Designing a minibinder for a bacterial DKNYY family protein

The target is a bacterial DKNYY family protein.

Target sequence: MDSATPARLHVLLARDAPHAVVIRRGPSKHTAVIGWNRETDTFSLGQWLRGRIYERRCDLSPDGEHFLYFAMNGKWASSVKGSWTAISRAPYLKAITLFAKGDCWNGGGLFRYNHSYRLNEGLYAHALQWQDASLRRVDDADWQRQPGECPGIYYERLARDGWIAGVAYGDGSGGGVLPFDKPISDRWLLRKYAHAGPARHAGRGCYFDTHALVDRREGTTIAKDAWEWADVDRGRLVWAANGILGTTRIDTEGEPGADTLLHDFNAMKFERLVAPY

Starting minibinder: MDELEKLDSLKNIKELVEYKRSVLEEYPGDPKFLEKLRKKVKARYSRENDPERRSFLRSFMEMLDDLIEDFE

Predicted structure:
Amino acid sequence: MDSATPARLHVLLARDAPHAVVIRRGPSKHTAVIGWNRETDTFSLGQWLRGRIYERRCDLSPDGEHFLYFAMNGKWASSVKGSWTAISRAPYLKAITLFAKGDCWNGGGLFRYNHSYRLNEGLYAHALQWQDASLRRVDDADWQRQPGECPGIYYERLARDGWIAGVAYGDGSGGGVLPFDKPISDRWLLRKYAHAGPARHAGRGCYFDTHALVDRREGTTIAKDAWEWADVDRGRLVWAANGILGTTRIDTEGEPGADTLLHDFNAMKFERLVAPY
Amino acid sequence: MDELEKLDSLKNIKELVEYKRSVLEEYPGDPKFLEKLRKKVKARYSRENDPERRSFLRSFMEMLDDLIEDFE
């Protein structure tokens, strides 16, 4: 039924701390950001946005303390001209550093270290509104990448985080797929298929991921097409599908084990919340 | 339809980005125009070979889809 449309989830794992941010999209015009403590598997709601967060143009600082995000609300007459890149204290959205963008081309950025970042820019630069003194923008030549939209940020983020890119191929419908692999164990790989194309897919849009588990011993794969996000959390396979975040036990010698529910994000409703800073 | 036909004549990323900005400022909140624009952007994407322009056109379609959903 139409009222049962599951939330869409994307997760950013901090690479140096047991913190994460869950970006929950749904219903239309509404995005929530939730903190995830990966040691205890506890979840704490940060804030809601009446707007779109482009999760593939976002990043979480290595220590998980700062959330860099690109958002659009379409209010073109506003001071940020309808789209913006911000850095907040995770899992909140109140910007401590704010850049207006306006055109939804490029936007977002990546952290190099806990307090240093670059922006995703091209022809149109961000317009600084204010900045926190503890954060430093760095645009050095060693980090410079070609300007692009979300695949340009996302693919670099994946590579930084240990994913190995395969060979891109066409999807037969005018789009493309770039596969990425990440080991789970000696026997098992997690394969991400990053899709980018012109077709409108129900619940997925122009950019979405599907996954598979690759058995290196048998040379076979198990499709996980419902996993819209998945990663390896210090040896643990974690995934998101149908508004649910879960984990799957993977033994080096056996088949994938039972799934365990970590959290169900589907029942959440918009709340007007204030960041504590 | 001058605005929609303009898209076919644009040859570089600067012209495309300026077109997108102009169209958004001129036609906010018109879902019928946005749907037509989305179709034109897809058609242009289908024949586009330059990686940067393809990437821009995908971003443009994604944003249009988000804006169109505001009227559903």
């Amino acid at each position: 039924m139409d009222s049962a449309t599951p939330a869409r989830l994307h997760v950013l794992l901090a690479r140096d701390a047991p913190h994460a941010v869950v970006i929950r999209r749904g219903p239309s015009k509404h995005t929530a950001v939730i903190g995830w403590n990966r040691e205890t598997d506890t979840f704490s709601l940060g804030q809601w946005l009446r707007g779109r967060i482009y999760e593939r143009r976002c990043d979480l600082s290595p220590d998980g303390e700062h959330f860099l995000y690109f958002a659009m609300n379409g209010k073109w007459a506003s001071s940020v001209k309808g789209s913006w890149t911000a850095i907040s204290r995770a899992p909140y959205l109140k910007a401590i550093t704010l850049f207006a963008k306006g055109d939804c081309w490029n936007g977002g950025g990546l952290f190099r270290y806990n307090h240093s970042y670059r922006l995703n820019e091209g022809l149109y630069a961000h317009a600084l509104q204010w900045q926190d003194a503890s954060l430093r923008r760095v645009d050095d030549a060693d980090w410079q990448r070609q300007p692009g939209e979300c695949p340009g940020i996302y693919y670099e983020r994946l590579a930084r985080d240990g994913w190995i890119a395969g060979v891109a191929y066409g999807d037969g419908s005018g789009g493309g797929v770039l596969p990425f692999d990440k080991p789970i164990s000696d026997r098992w790989l997690l394969r991400k298929y990053a899709h980018a194309g012109p077709a409108r897919h129900a619940g997925r849009g122009c950019y979405f991921d599907t996954h598979a588990l690759v058995d290196r011993r048998e040379g076979t794969t198990i499709a996980k097409d419902a996993w819209e996000w998945a990663d390896v959390d210090r040896g643990r396979l974690v995934w998101a599908a149908n508004g649910i975040l879960g984990t799957t036990r993977i033994d080096t010698e056996g088949e994938p084990g039972a799934d365990t529910l970590l959290h169900d994000f589907n029942a959440m409703k918009f709340e007007r919340l204030v960041a504590p800073y | 339809m001058d605005e929609l036909e303009k898209l076919d004549s644009l040859k570089n990323i600067k012209e495309l980005v300026e077109y997108k900005r102009s169209v958004l400022e001129e036609y906010p909140g018109d879902p019928k125009f946005l749907e037509k624009l989305r179709k034109k952007v897809k058609a242009r994407y289908s024949r586009e070979n330059d990686p940067e322009r393809r990437s821009f056109l995908r971003s443009f379609m994604e944003m249009l889809d988000d804006l169109i959903e505001d009227f559903e």

All structures and binding changes here come from a computer model judging predicted interfaces, not from measurements.

Round 1 tries I13F, and predicted affinity stays about the same. The binder's Ile13 only grazes target Trp105, while phenylalanine rests against it. The closer contact brings no clear benefit, so the starting design stays.

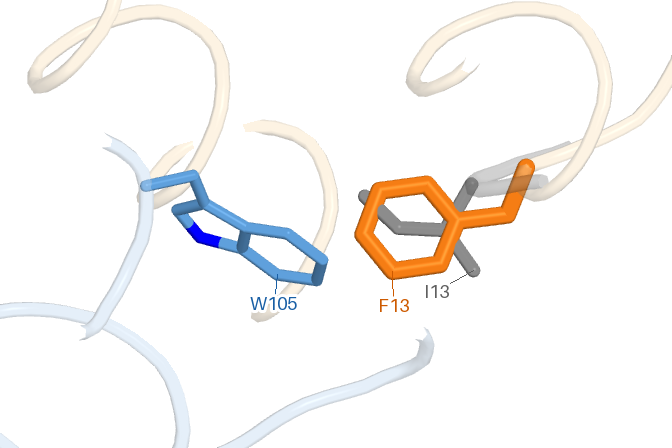
I13F beside target Trp105, with the old side chain gray, the new one orange and target residues blue. Throughout, dashed lines are the polar contacts of just the one model drawn; only those that persist from model to model count as bonds in the text.

In round 2, predicted binding by the S55K variant trails that of the starting design. Ser55, in binder helix 4, fits against target Glu149. Lysine forms no salt bridge there and merely brushes target Trp105, Pro147, Gly148 and Tyr207, suggesting it is too long for the spot.

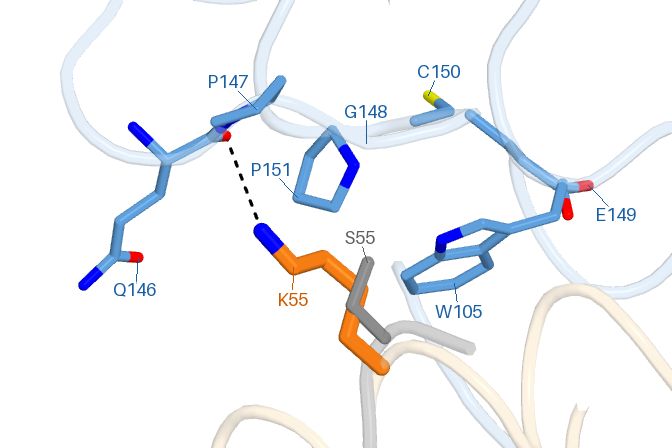
S55K with target Trp105 and the stretch from Gln146 to Pro151.

Round 3 tests I13K, which is expected to bind less strongly than the starting design. The lysine lies against target Trp105 and forms a salt bridge with Glu149, but binder Lys20 and Arg21 lose their contacts with target Asp103. Those losses may outweigh the new charge pair.

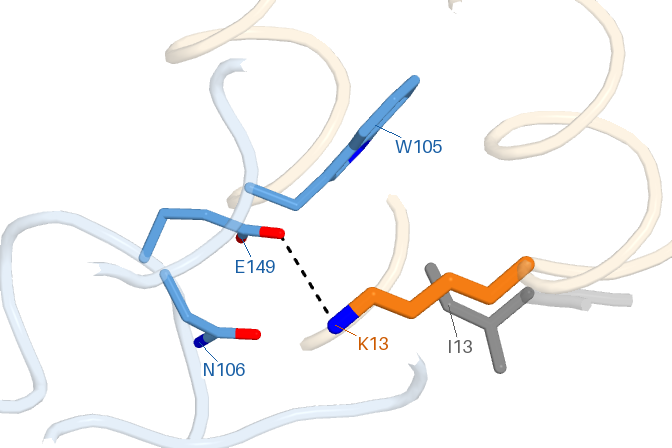
I13K with target Trp105, Asn106 and Glu149.

With D65I in round 4, modelled binding worsens sharply. Binder Asp65 forms a salt bridge with target Arg200, whereas isoleucine only leans on it. Binder Arg38 also loses its hydrogen bond to the backbone of target Pro198. A branched, oily side chain probably suits this charged neighborhood poorly.

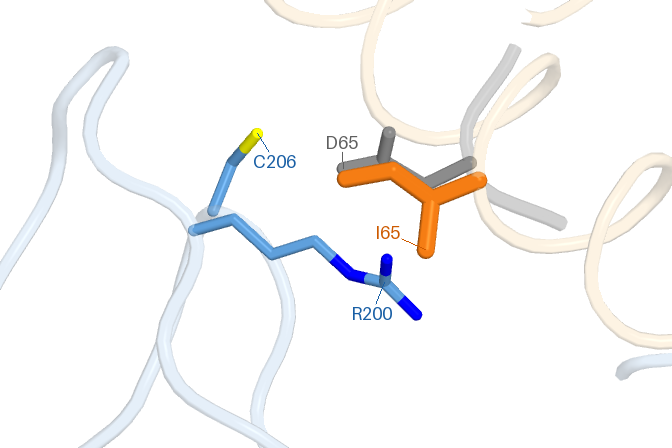
D65I with target Arg200 and Cys206.

Once L24I is in the sequence in round 5, predicted affinity is higher. Leu24, in binder helix 2, hardly reaches target Trp76, but isoleucine settles against the ring. The two are isomers, so the gain plausibly comes from shape, though contacts shift elsewhere too. L24I is carried forward in the best design so far.

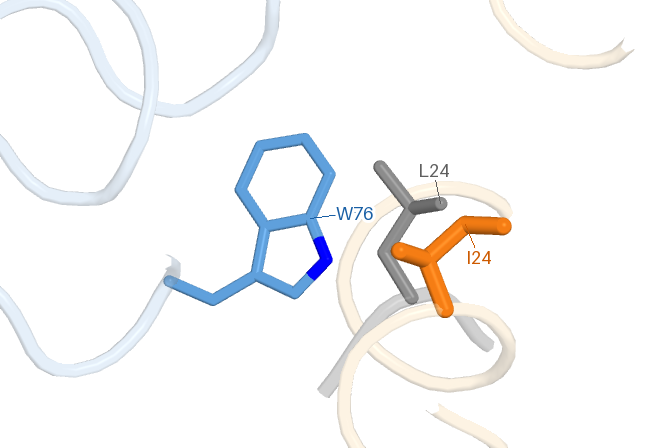
L24I beside target Trp76.

In round 6, computed binding by the D66E variant falls far behind the best design so far. Binder Asp66 forms salt bridges with target Arg25 and Arg52 and a hydrogen bond with Tyr54. Of these, glutamate keeps only the Arg52 bridge. The charge is unchanged, so the extra carbon likely pushes the carboxylate out of position.

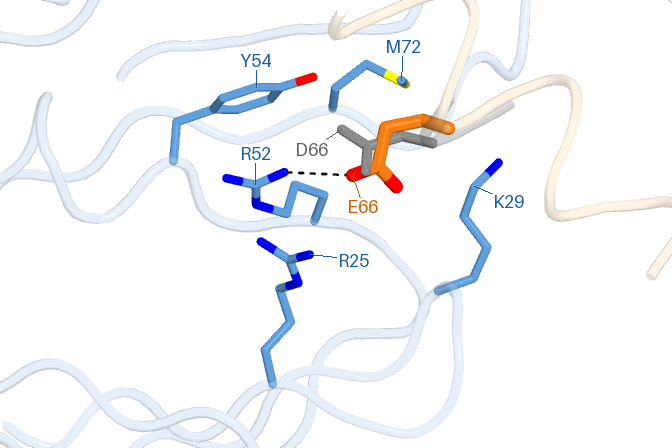
D66E with target Arg25, Lys29, Arg52, Tyr54 and Met72.

Round 7 tests D65E, which is predicted to bind about as strongly as the best design so far. Glutamate gives up the salt bridge to target Arg200 and just skims Ala199. That bridge therefore looks dispensable, and isoleucine's trouble in round 4 may owe more to its shape or oiliness. Asp65 stays.

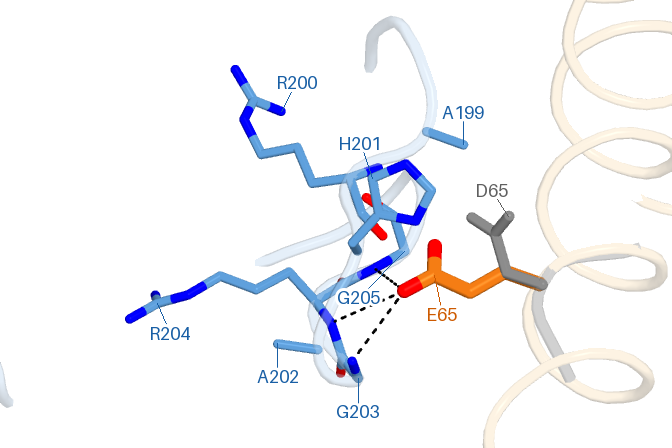
D65E with the target stretch from Ala199 to Gly205, including Arg200.

With V17Y/K42E/D70L in round 8, modelled binding improves. Tyr17 keeps valine's contacts with target Trp105 and Tyr124 and adds a hydrogen bond to Asp103. Glu42 touches target Pro198, as lysine did. Where Asp70 scarcely met target Lys29, leucine nestles among Lys29, Gly51, Met72 and Asn73. The wider coverage could explain the gain, but no single substitution can be credited. All three are carried forward.

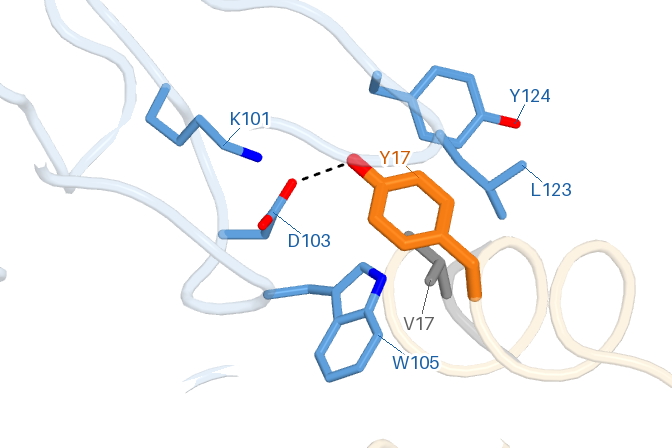
V17Y with target Lys101, Asp103, Trp105, Leu123 and Tyr124.

Once round 9 introduces R58T/M61A/E69H, expected affinity is lower. Thr58 still touches target Gly197 and Tyr207 but lacks arginine's salt bridge to Glu149 and hydrogen bond to Tyr207. Ala61, like methionine, meets target Pro198. His69 loses glutamate's salt bridge to target Arg25 and its hydrogen bonds to Ser28 and the Lys29 backbone. Either set of polar losses could contribute, and the variant is dropped.

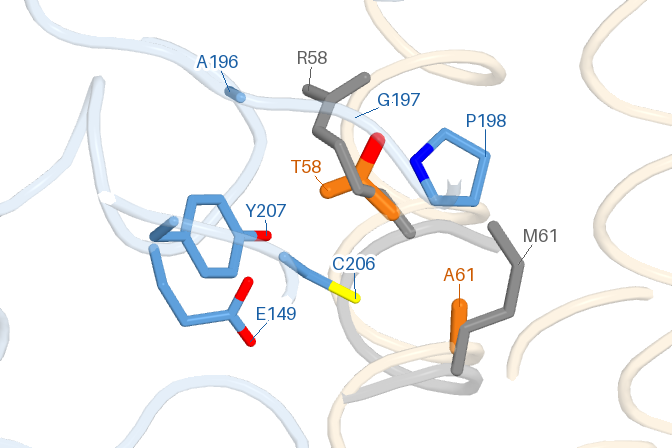
R58T and M61A with target Glu149, Ala196, Gly197, Pro198, Cys206 and Tyr207.

In round 10, predicted binding by the E35K/E42D/E52D variant resembles that of the best design so far, which stays. Lys35 abandons glutamate's salt bridge to target Arg200, and binder Asp65 loses its own, but Asp42 trades contact with Pro198 for a new bridge to that arginine. Asp52 slips off target Gly148 and grazes Pro147. Arg200 appears able to switch acidic partners.

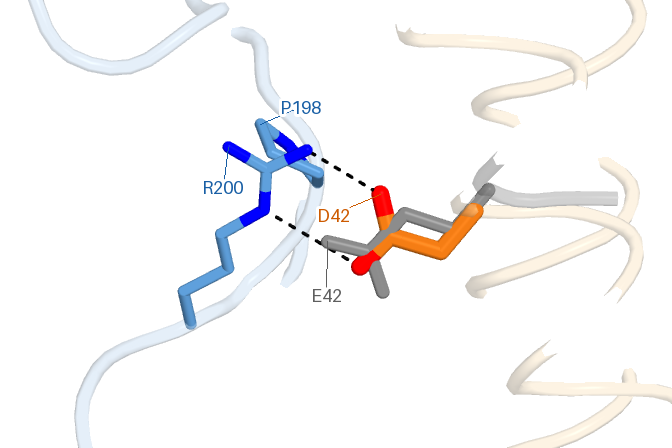
E42D with target Pro198 and Arg200.

Round 11 tests E42Y/E69M/L70I, which is expected to bind less strongly than the best design so far. Tyr42 retains the contact with target Pro198. Met69 cannot reproduce glutamate's polar bonds to target Arg25, Ser28 and Lys29, and Ile70 holds Met72 and Asn73 but lets go of Lys29 and Gly51. A looser end of binder helix 4 is a plausible cause.

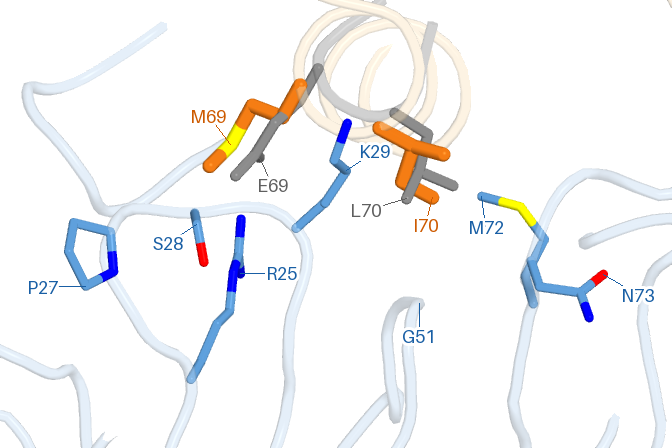
L70I and E69M with target Arg25, Ser28, Lys29, Gly51, Met72 and Asn73.

With R54Q/R58Q/D65E in round 12, computed binding worsens greatly. Gln54 loses arginine's hydrogen bond to the backbone of target Gly174. Gln58 bonds to the backbone of target Gly197 but gives up Glu149 and Ala196, while Glu65 again leaves Arg200. D65E alone was tolerated in an earlier design, so suspicion falls on the arginine replacements or the combination.

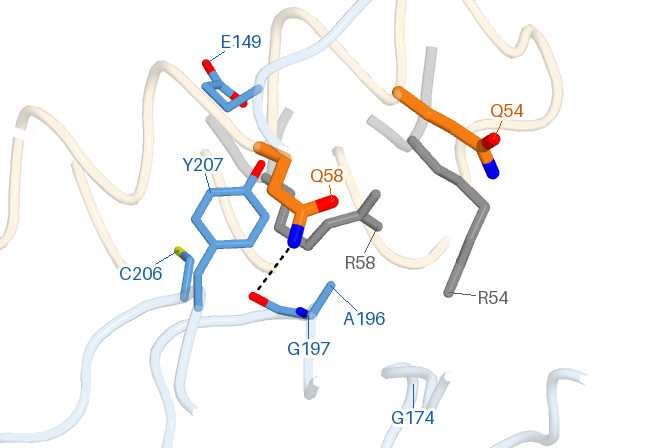
R58Q and R54Q with target Glu149, Gly174, Ala196, Gly197, Cys206 and Tyr207.

Once round 13 introduces R53Q/S55D/R58I, predicted affinity is essentially unchanged. Binder position 53 has no lasting target contact either way. Asp55 touches target Gly148 but sheds the hydrogen bonds serine now makes along Gly148 to Cys150. Ile58 loses the Glu149 bridge yet covers target Ala196, Gly197, Cys206 and Tyr207, suggesting that nonpolar contact can compensate here. None of these substitutions is kept.

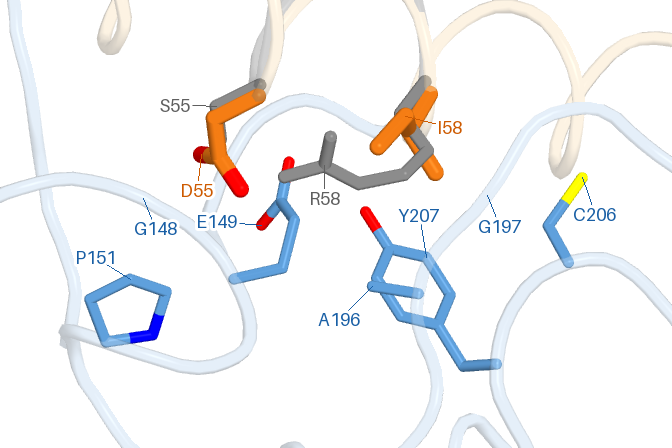
R58I and S55D with target Gly148, Glu149, Ala196, Gly197, Cys206 and Tyr207.

In round 14, modelled binding by the E69H variant trails the best design so far. Histidine still touches target Ser28, but the Arg25 salt bridge and the hydrogen bonds to Ser28 and Lys29 disappear. Tested alone, it points to the value of glutamate here and may account for the drop in round 9.

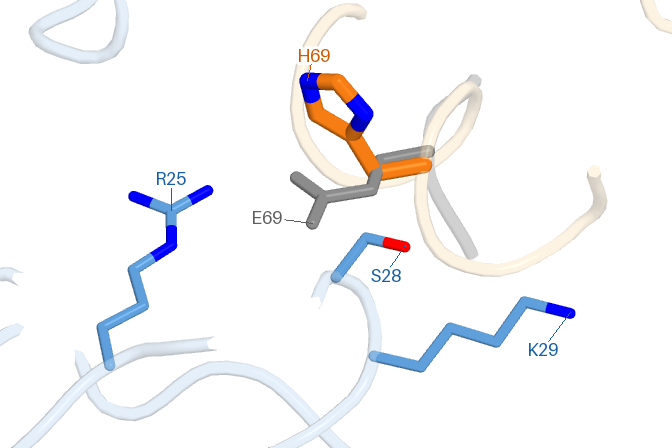
E69H with target Arg25, Ser28 and Lys29.

Round 15 tests I24V/E52A/R58Y, which is predicted to bind far less strongly than the best design so far. Val24 still meets target Trp76, while Ala52 loses Gly148. Tyr58 lies along target Ala196, Gly197 and Tyr207 without arginine's polar bonds. Since Ile58 also lacked those bonds, the contacts do not readily explain so large a drop.

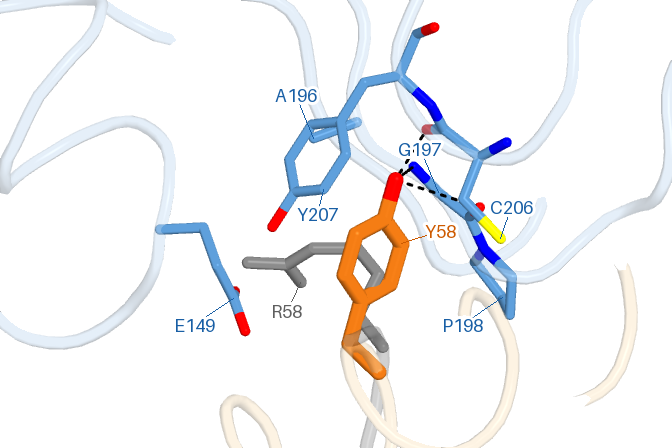
R58Y with target Glu149, Ala196, Gly197, Pro198, Cys206 and Tyr207.

The best design overall comes from round 8 and carries V17Y/L24I/K42E/D70L. It is predicted to bind better than the start, with a confidently modelled interface.

Final minibinder: MDELEKLDSLKNIKELYEYKRSVIEEYPGDPKFLEKLRKKVEARYSRENDPERRSFLRSFMEMLDDLIELFE

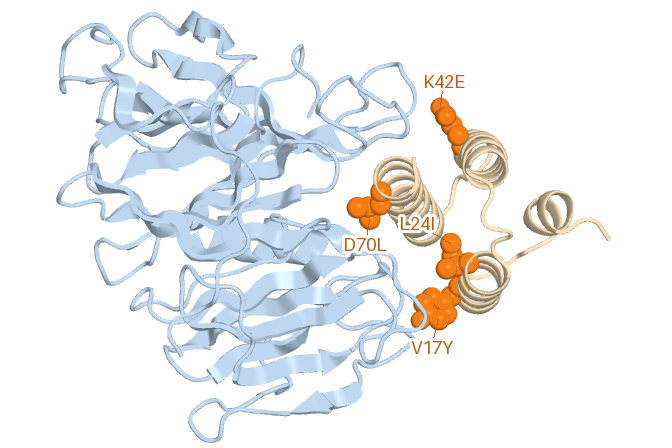
The final complex, with the target pale blue, the binder pale orange and side chains that differ from the start as orange spheres.

The predictions favor a binder whose helix 4 presents acids to the target's arginines: Asp66 for Arg25 and Arg52, Glu69 for Arg25 and the Ser28 loop, and Glu62, never varied, for Arg52 and Arg57. They also favor isoleucine at binder position 24 against target Trp76 and, as a set with Glu42, Tyr17 beside target Asp103 and Trp105 and Leu70 beside Met72.

Binder Arg54, Ser55 and Arg58 are the best-supported choices along the target's Gly174, Glu149 and Tyr207, although Asp55 and Ile58 are tolerated in combination. Position 65 accepts either acid. The predictions argue against isoleucine there, lysine at 13 or 55, lengthening Asp66, and giving up the acid at 69.